Scientist: The target is the Antirepressor protein C-terminal domain-containing protein from Acinetobacter.

Target sequence: MSNLITEHINPLSNQEKSSPDFSLSMSAKLLKLSPKVFIELLYRNKFIFKRSKQTAWESYQNIVDREILCHRVINIKHSTGIVVPHLQVRVTLKGLTYFKNRFCS

Starting minibinder: EEELLKKYPVTEEEIEYFYELIGDFDDEEELKYMIKYALAKDPKFRRKRNEYVENGDKSFLRFMSKYLKKNKRRLRRLYRRYKRQ

Predicted structure:
Amino acid sequence: MSNLITEHINPLSNQEKSSPDFSLSMSAKLLKLSPKVFIELLYRNKFIFKRSKQTAWESYQNIVDREILCHRVINIKHSTGIVVPHLQVRVTLKGLTYFKNRFCS
Amino acid sequence: EEELLKKYPVTEEEIEYFYELIGDFDDEEELKYMIKYALAKDPKFRRKRNEYVENGDKSFLRFMSKYLKKNKRRLRRLYRRYKRQ
Repeated sequence: MSNLITEHINPLSNQEKSSPDFSLSMSAKLLKLSPKVFIELLYRNKFIFKRSKQTAWESYQNIVDREILCHRVINIKHSTGIVVPHLQVRVTLKGLTYFKNRFCS
Repeated sequence: EEELLKKYPVTEEEIEYFYELIGDFDDEEELKYMIKYALAKDPKFRRKRNEYVENGDKSFLRFMSKYLKKNKRRLRRLYRRYKRQ
């Protein structure tokens, strides 16, 4: 998550960019849902999609524009020491609040 | 055997990513077992995973997803037996 930080670009905006985000699986845990249920809810309600079964989950652009979801490139380190980069959809702090209110009450 | 499962290590970071990517499992430890078992028992699965970790060949992700769906009942039975020990 916090690998290469661009915190140096603009001091006045750095604090806004430091807001946390979470993987789908971590977000599910925080909402007290199974990852399977949470992902299905997001898929059925048009928050996320896949281009094919072998690709990562992606957010629709309108959801990104609402700052509910975002994307990061994550690096998956294998036991061999080899690192493979992957695009990963993340849930923002605003997004967690939104999903808690929509799916958990 | 448990020592055979240790021969082909898989990181927690890999398992977490695969768990989210597939999105069809409620038990992360079950998925971990299934992947380690497949690595231990299936040379084609190992070869595809090696292409992924060595060359970045992400076709492994689709292969893995299909493999686990096709073999889910058998692997789940094996996991339940393993868990009882």

All structures and binding effects here are computed estimates, untested by experiment.

What is your verdict on binder Pro9 to Lys: a help, a hindrance, or neither?

Colleague: Neither, the predictions say. This loop proline rests against target Ser79 and hydrogen-bonds to it through its backbone. Lysine only grazes it, but a new bond from binder Glu13 to target Lys77's backbone may compensate.

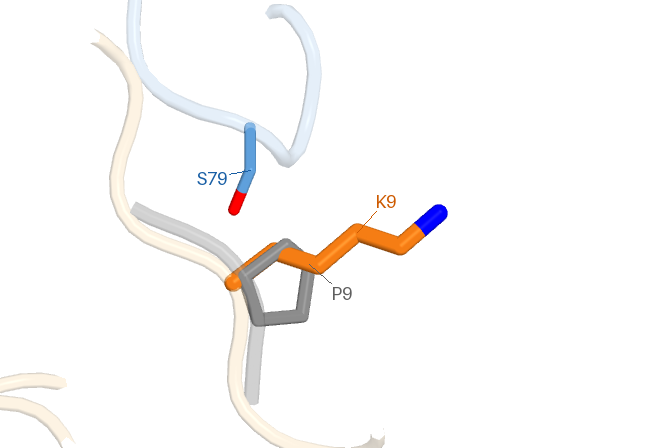
Pro9 to Lys beside target Ser79, with the old side chain gray, the new one orange and target residues blue. Dashes in these pictures mark polar contacts in a single prediction; a bond that most other predictions lack is treated as absent in the text.

Scientist: Is binding diminished by binder Thr11 to Tyr with Val53 to Trp?

Colleague: Yes, predicted binding falls sharply. Loop residue Thr11 bonds to target Lys77's backbone, and both it and Val53, in helix 4, touch target His78. The mutant has no reliable placement. Two large rings may crowd that patch, though neither can be blamed individually.

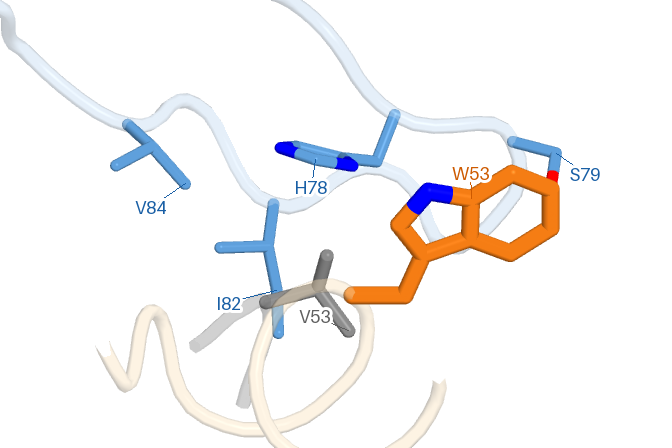
Val53 to Trp near target His78, Ser79, Ile82 and Val84.

Scientist: Does binder Lys58 to Gln leave binding unchanged?

Colleague: Yes, essentially, as modeled. This helix 5 position keeps touching target His86 but loses its hydrogen bond to target Pro85's backbone. Binder Arg49 gains one to target Ser79, perhaps offsetting that.

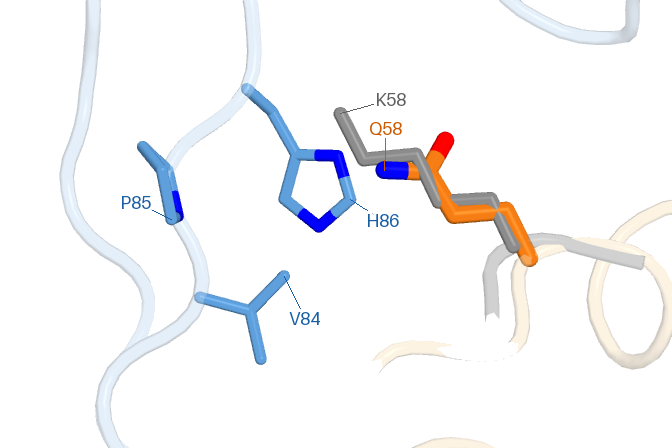
Lys58 to Gln beside target Val84, Pro85 and His86.

Scientist: Do binder Glu20 to Gly and Lys58 to Tyr together help or hinder?

Colleague: They are predicted to hinder, and the docking becomes uncertain. Glu20, in helix 2, hydrogen-bonds to target Gln88 and the backbones of target Leu24 and Ser25. Glycine removes that carboxylate and may loosen the helix, although the tyrosine could also contribute.

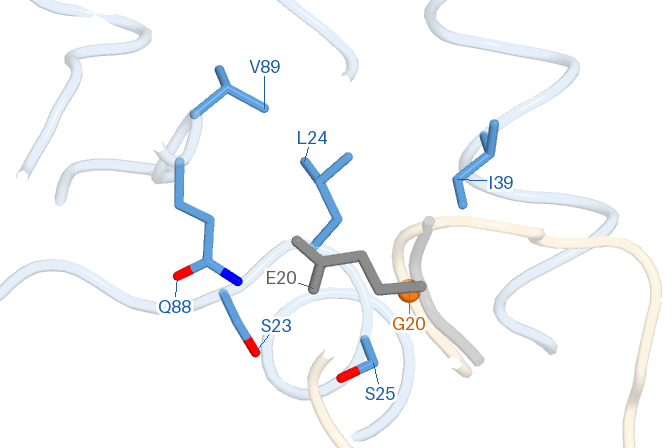
Glu20 to Gly near target Leu24, Ser25 and Gln88.

Scientist: Does binder Tyr52 to His diminish binding?

Colleague: Yes, computed binding is diminished. From helix 4, Tyr52 lies against target His78, Val84 and His86, hydrogen-bonding to the last. The smaller histidine probably cannot span that patch, but the mutant's placement is too uncertain to tell.

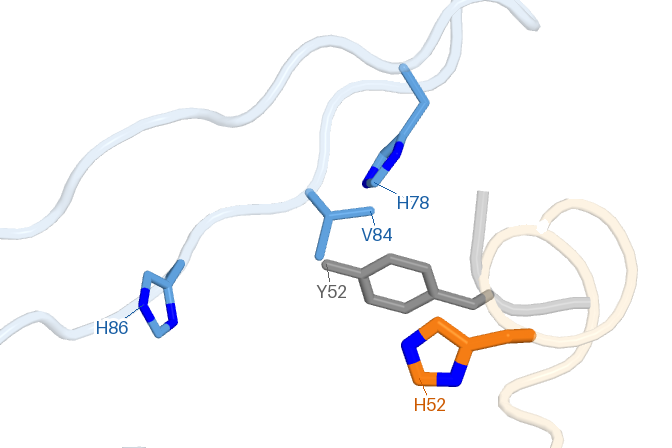
Tyr52 to His beside target His78, Val84 and His86.

Scientist: Is binding unchanged with binder Glu16 to Asn and Asp24 to Ala?

Colleague: No, it is expected to drop steeply, and no dependable bound arrangement emerges. Glu16, in helix 2, only brushes target Ser23 and Ser25, whereas loop residue Asp24 forms a salt bridge with target Lys36. Losing that charge pair is a plausible cause, though the swaps are not separated.

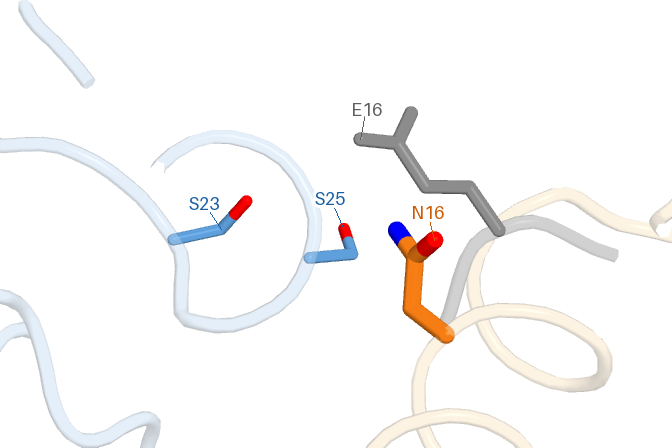
Glu16 to Asn, overlaid on the parent's pose, near target Ser23 and Ser25.

Scientist: Your verdict on binder Gly23 to Thr?

Colleague: Neither help nor hindrance, by prediction. The loop glycine skims target Lys36 and Ile39. Threonine settles against target Trp57, while binder Glu20 loses its bond to target Ser25's backbone, possibly an even trade.

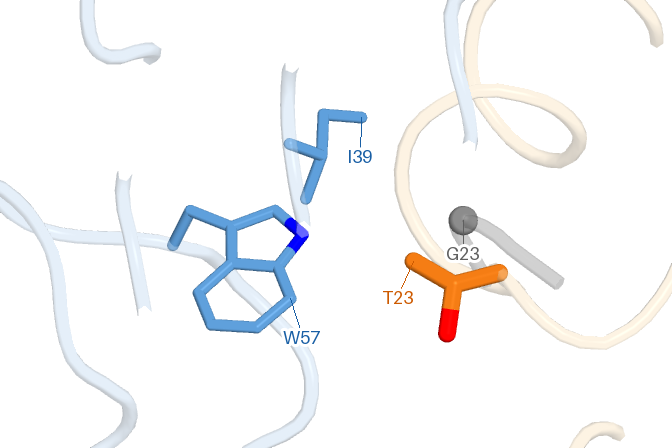
Gly23 to Thr near target Ile39 and Trp57.

Scientist: Is binding diminished by binder Glu20 to Asp?

Colleague: No, predicted binding is enhanced, and this mutant replaces the start as the parent sequence. Aspartate keeps the bonds to target Gln88 and the Leu24 and Ser25 backbones, and adds one to Ser25's side chain. The shorter arm seems to position the carboxylate better.

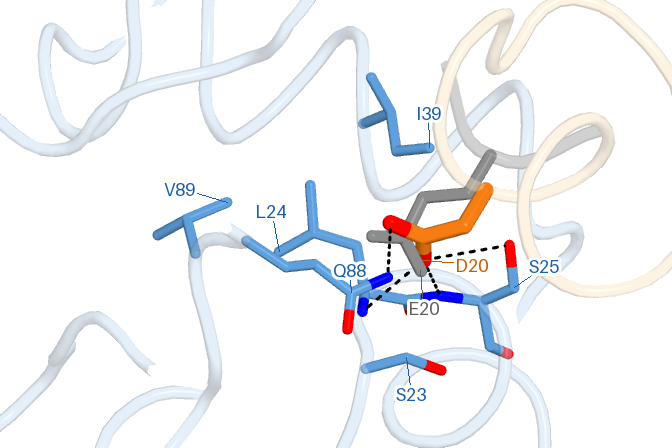
Glu20 to Asp near target Leu24, Ser25 and Gln88.

Scientist: Does binder Tyr19 to Met leave binding unchanged?

Colleague: No, modeled binding rises greatly, so Met19 joins the parent sequence. In helix 2, tyrosine presses on target Ser25 and Pro35, while methionine makes only glancing contacts. However, binder Asp20 gains contacts with target Leu24 and Trp57, and binder Asp26 with target Pro35. A slimmer, flexible side chain may let its neighbors seat better.

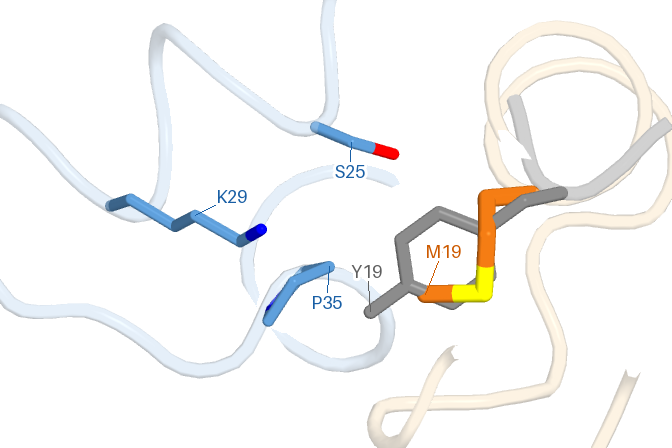
Tyr19 to Met near target Ser25, Lys29 and Pro35.

Scientist: Is binder Glu16 to Asp a help or a hindrance?

Colleague: Neither, really, in the predictions. Neither acid holds a lasting target contact here, although binder Asp20 recovers a bond to target Gln88 that is missing in the parent sequence.

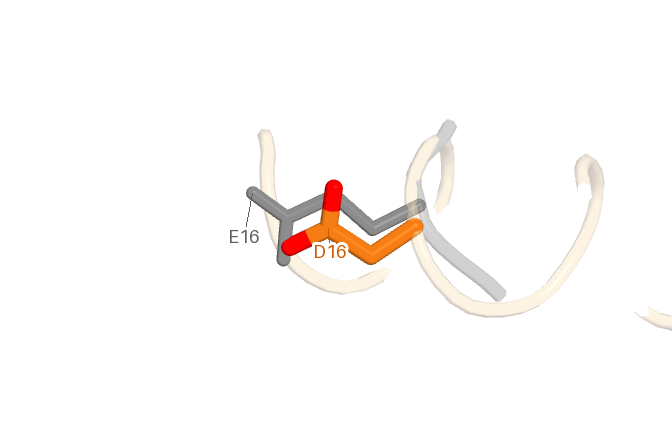
Glu16 to Asp, with no target residue close enough to draw.

Scientist: Does binder Leu21 to Ser diminish binding?

Colleague: Yes, severely, as computed. Serine retains this helix 2 position's backbone bonds to target Lys50 and Trp57 but loses leucine's packing against target Thr55. Binder Tyr17 also leaves target Ile74 and Ile76, suggesting that leucine's nonpolar bulk helps seat the helix.

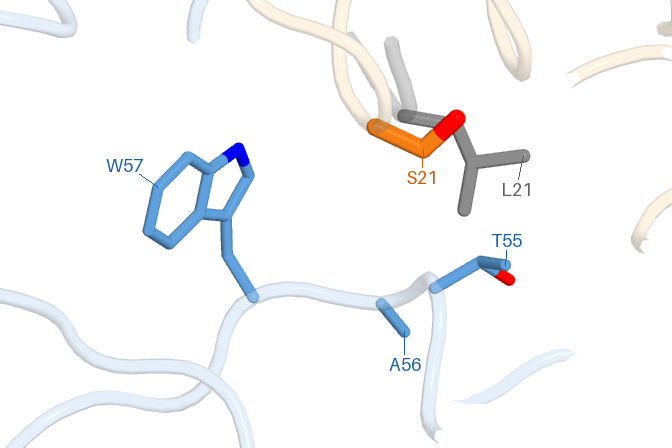
Leu21 to Ser beside target Thr55, Ala56 and Trp57.

Scientist: Do binder Glu14 to Gln and Lys58 to Pro leave binding unchanged?

Colleague: No, predicted binding goes down. Position 14, in helix 2, loses its hydrogen bond to target His78, and position 58 lets go of target Val84, Pro85 and His86. Proline may also distort helix 5, but either swap could be responsible.

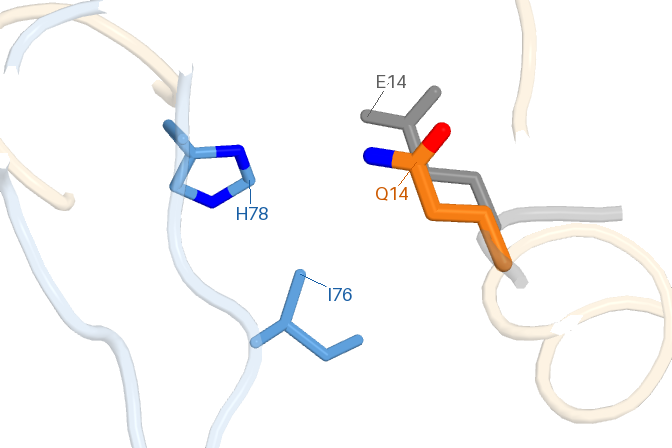
Glu14 to Gln near target Ile76 and His78.

Scientist: How do you judge binder Pro9 to Glu with Gly23 to Pro?

Colleague: A major predicted hindrance. Position 9 still scarcely reaches target Ser79. Pro23 leans on target Lys36 and Ile39, but binder Asp26 loses its bonds to target Ser34 and the Lys36 backbone. A rigid proline may reshape the loop, though its effect is not isolated.

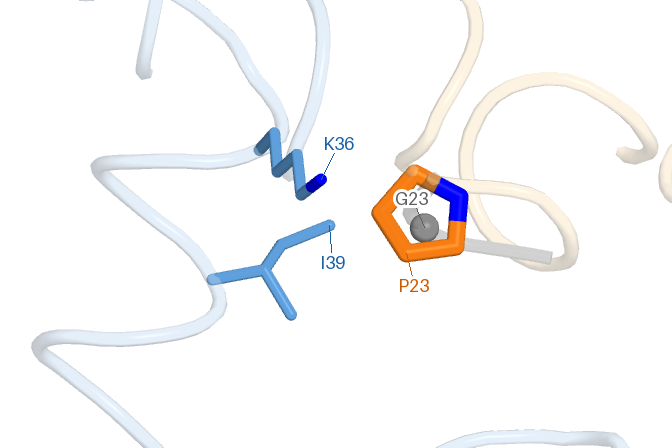
Gly23 to Pro beside target Lys36 and Ile39.

Scientist: Is binding diminished by binder Glu13 to Lys with Glu16 to Asp?

Colleague: No, it is expected to improve, and both swaps enter the parent sequence. Along helix 2, position 13 trades packing on target Ile76 for a bond to target Asn75's backbone, Asp16 bonds to target Ser23, and Tyr17 bonds to target Leu87's backbone. Since Asp16 alone changes little, the gain seems to need Lys13, perhaps in combination.

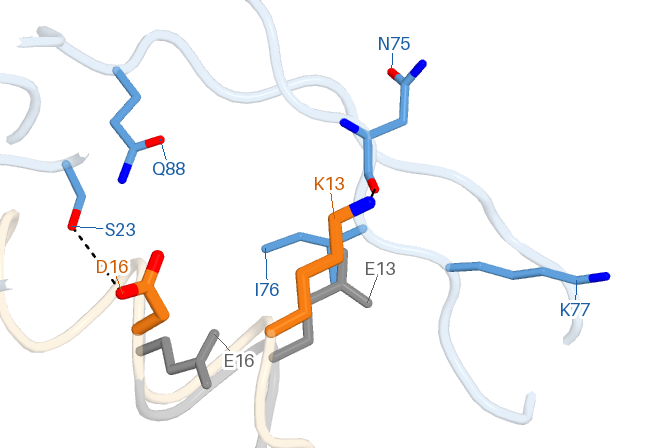
Glu13 to Lys and Glu16 to Asp near target Ser23, Asn75 and Ile76.

Scientist: Does binder Lys13 to Arg leave binding unchanged?

Colleague: Yes, roughly, in the model. Arginine loses the bond to target Asn75 and merely brushes that strand. That bond therefore looks dispensable, and having a positive charge instead of glutamate may matter more.

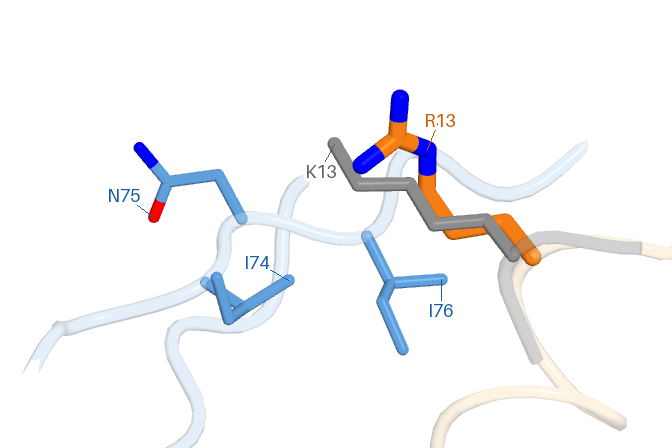
Lys13 to Arg near target Ile74, Asn75 and Ile76.

Scientist: Does binder Asp20 to Glu help or hinder?

Colleague: It hinders predicted binding greatly. Glutamate still reaches target Leu24, Trp57 and Gln88 but loses both bonds to target Ser25. With the charge identical, the extra methylene probably spoils the fit.

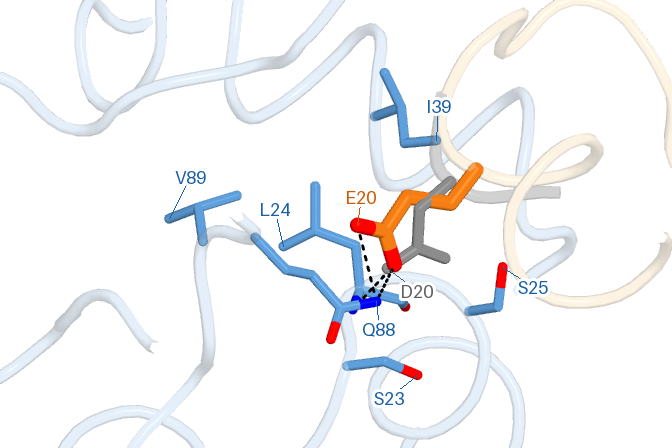
Asp20 to Glu near target Leu24, Ser25 and Gln88.

Scientist: Is binding diminished by binder Arg62 to Gln?

Colleague: No, computed binding is about the same, and the parent sequence stays. This helix 5 position keeps touching target Thr55 and gives up target Lys53, apparently a minor contact.

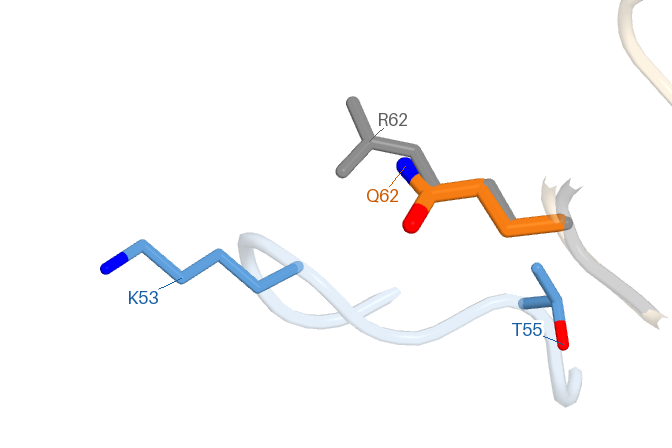
Arg62 to Gln beside target Lys53 and Thr55.

Scientist: Which design is best overall?

Colleague: The one carrying Glu13 to Lys, Glu16 to Asp, Tyr19 to Met and Glu20 to Asp. It is predicted to bind far better than the start, with a confidently modeled interface.

Its sequence: EEELLKKYPVTEKEIDYFMDLIGDFDDEEELKYMIKYALAKDPKFRRKRNEYVENGDKSFLRFMSKYLKKNKRRLRRLYRRYKRQ

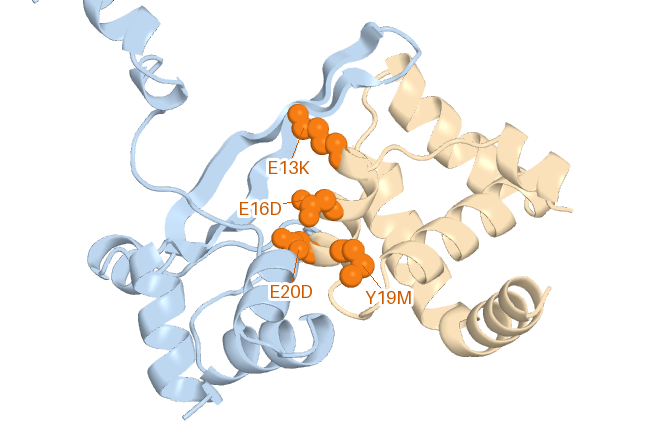
The final complex, with the target pale blue, the binder pale orange and side chains that differ from the start as orange spheres.

Scientist: What does this target want from a binder?

Colleague: The predictions favor an interface built on binder helix 2: a short acid at 20 for target Leu24, Ser25 and Gln88, methionine over tyrosine at 19, and nonpolar leucine at 21 against target Thr55. They also favor a positive residue at binder 13 alongside aspartate at 16. Binder Tyr17 and Tyr52 cover the target strands around Ile76, His78 and His86, while binder Asp24 and Asp26 engage target Lys36.

They disfavor lengthening the binder's acid at 20 or shrinking Leu21 or Tyr52. Less certainly, because the evidence comes from paired swaps, they argue against large rings at binder 11 and 53, proline at 23 or 58, and removing the acids at 20 or 24.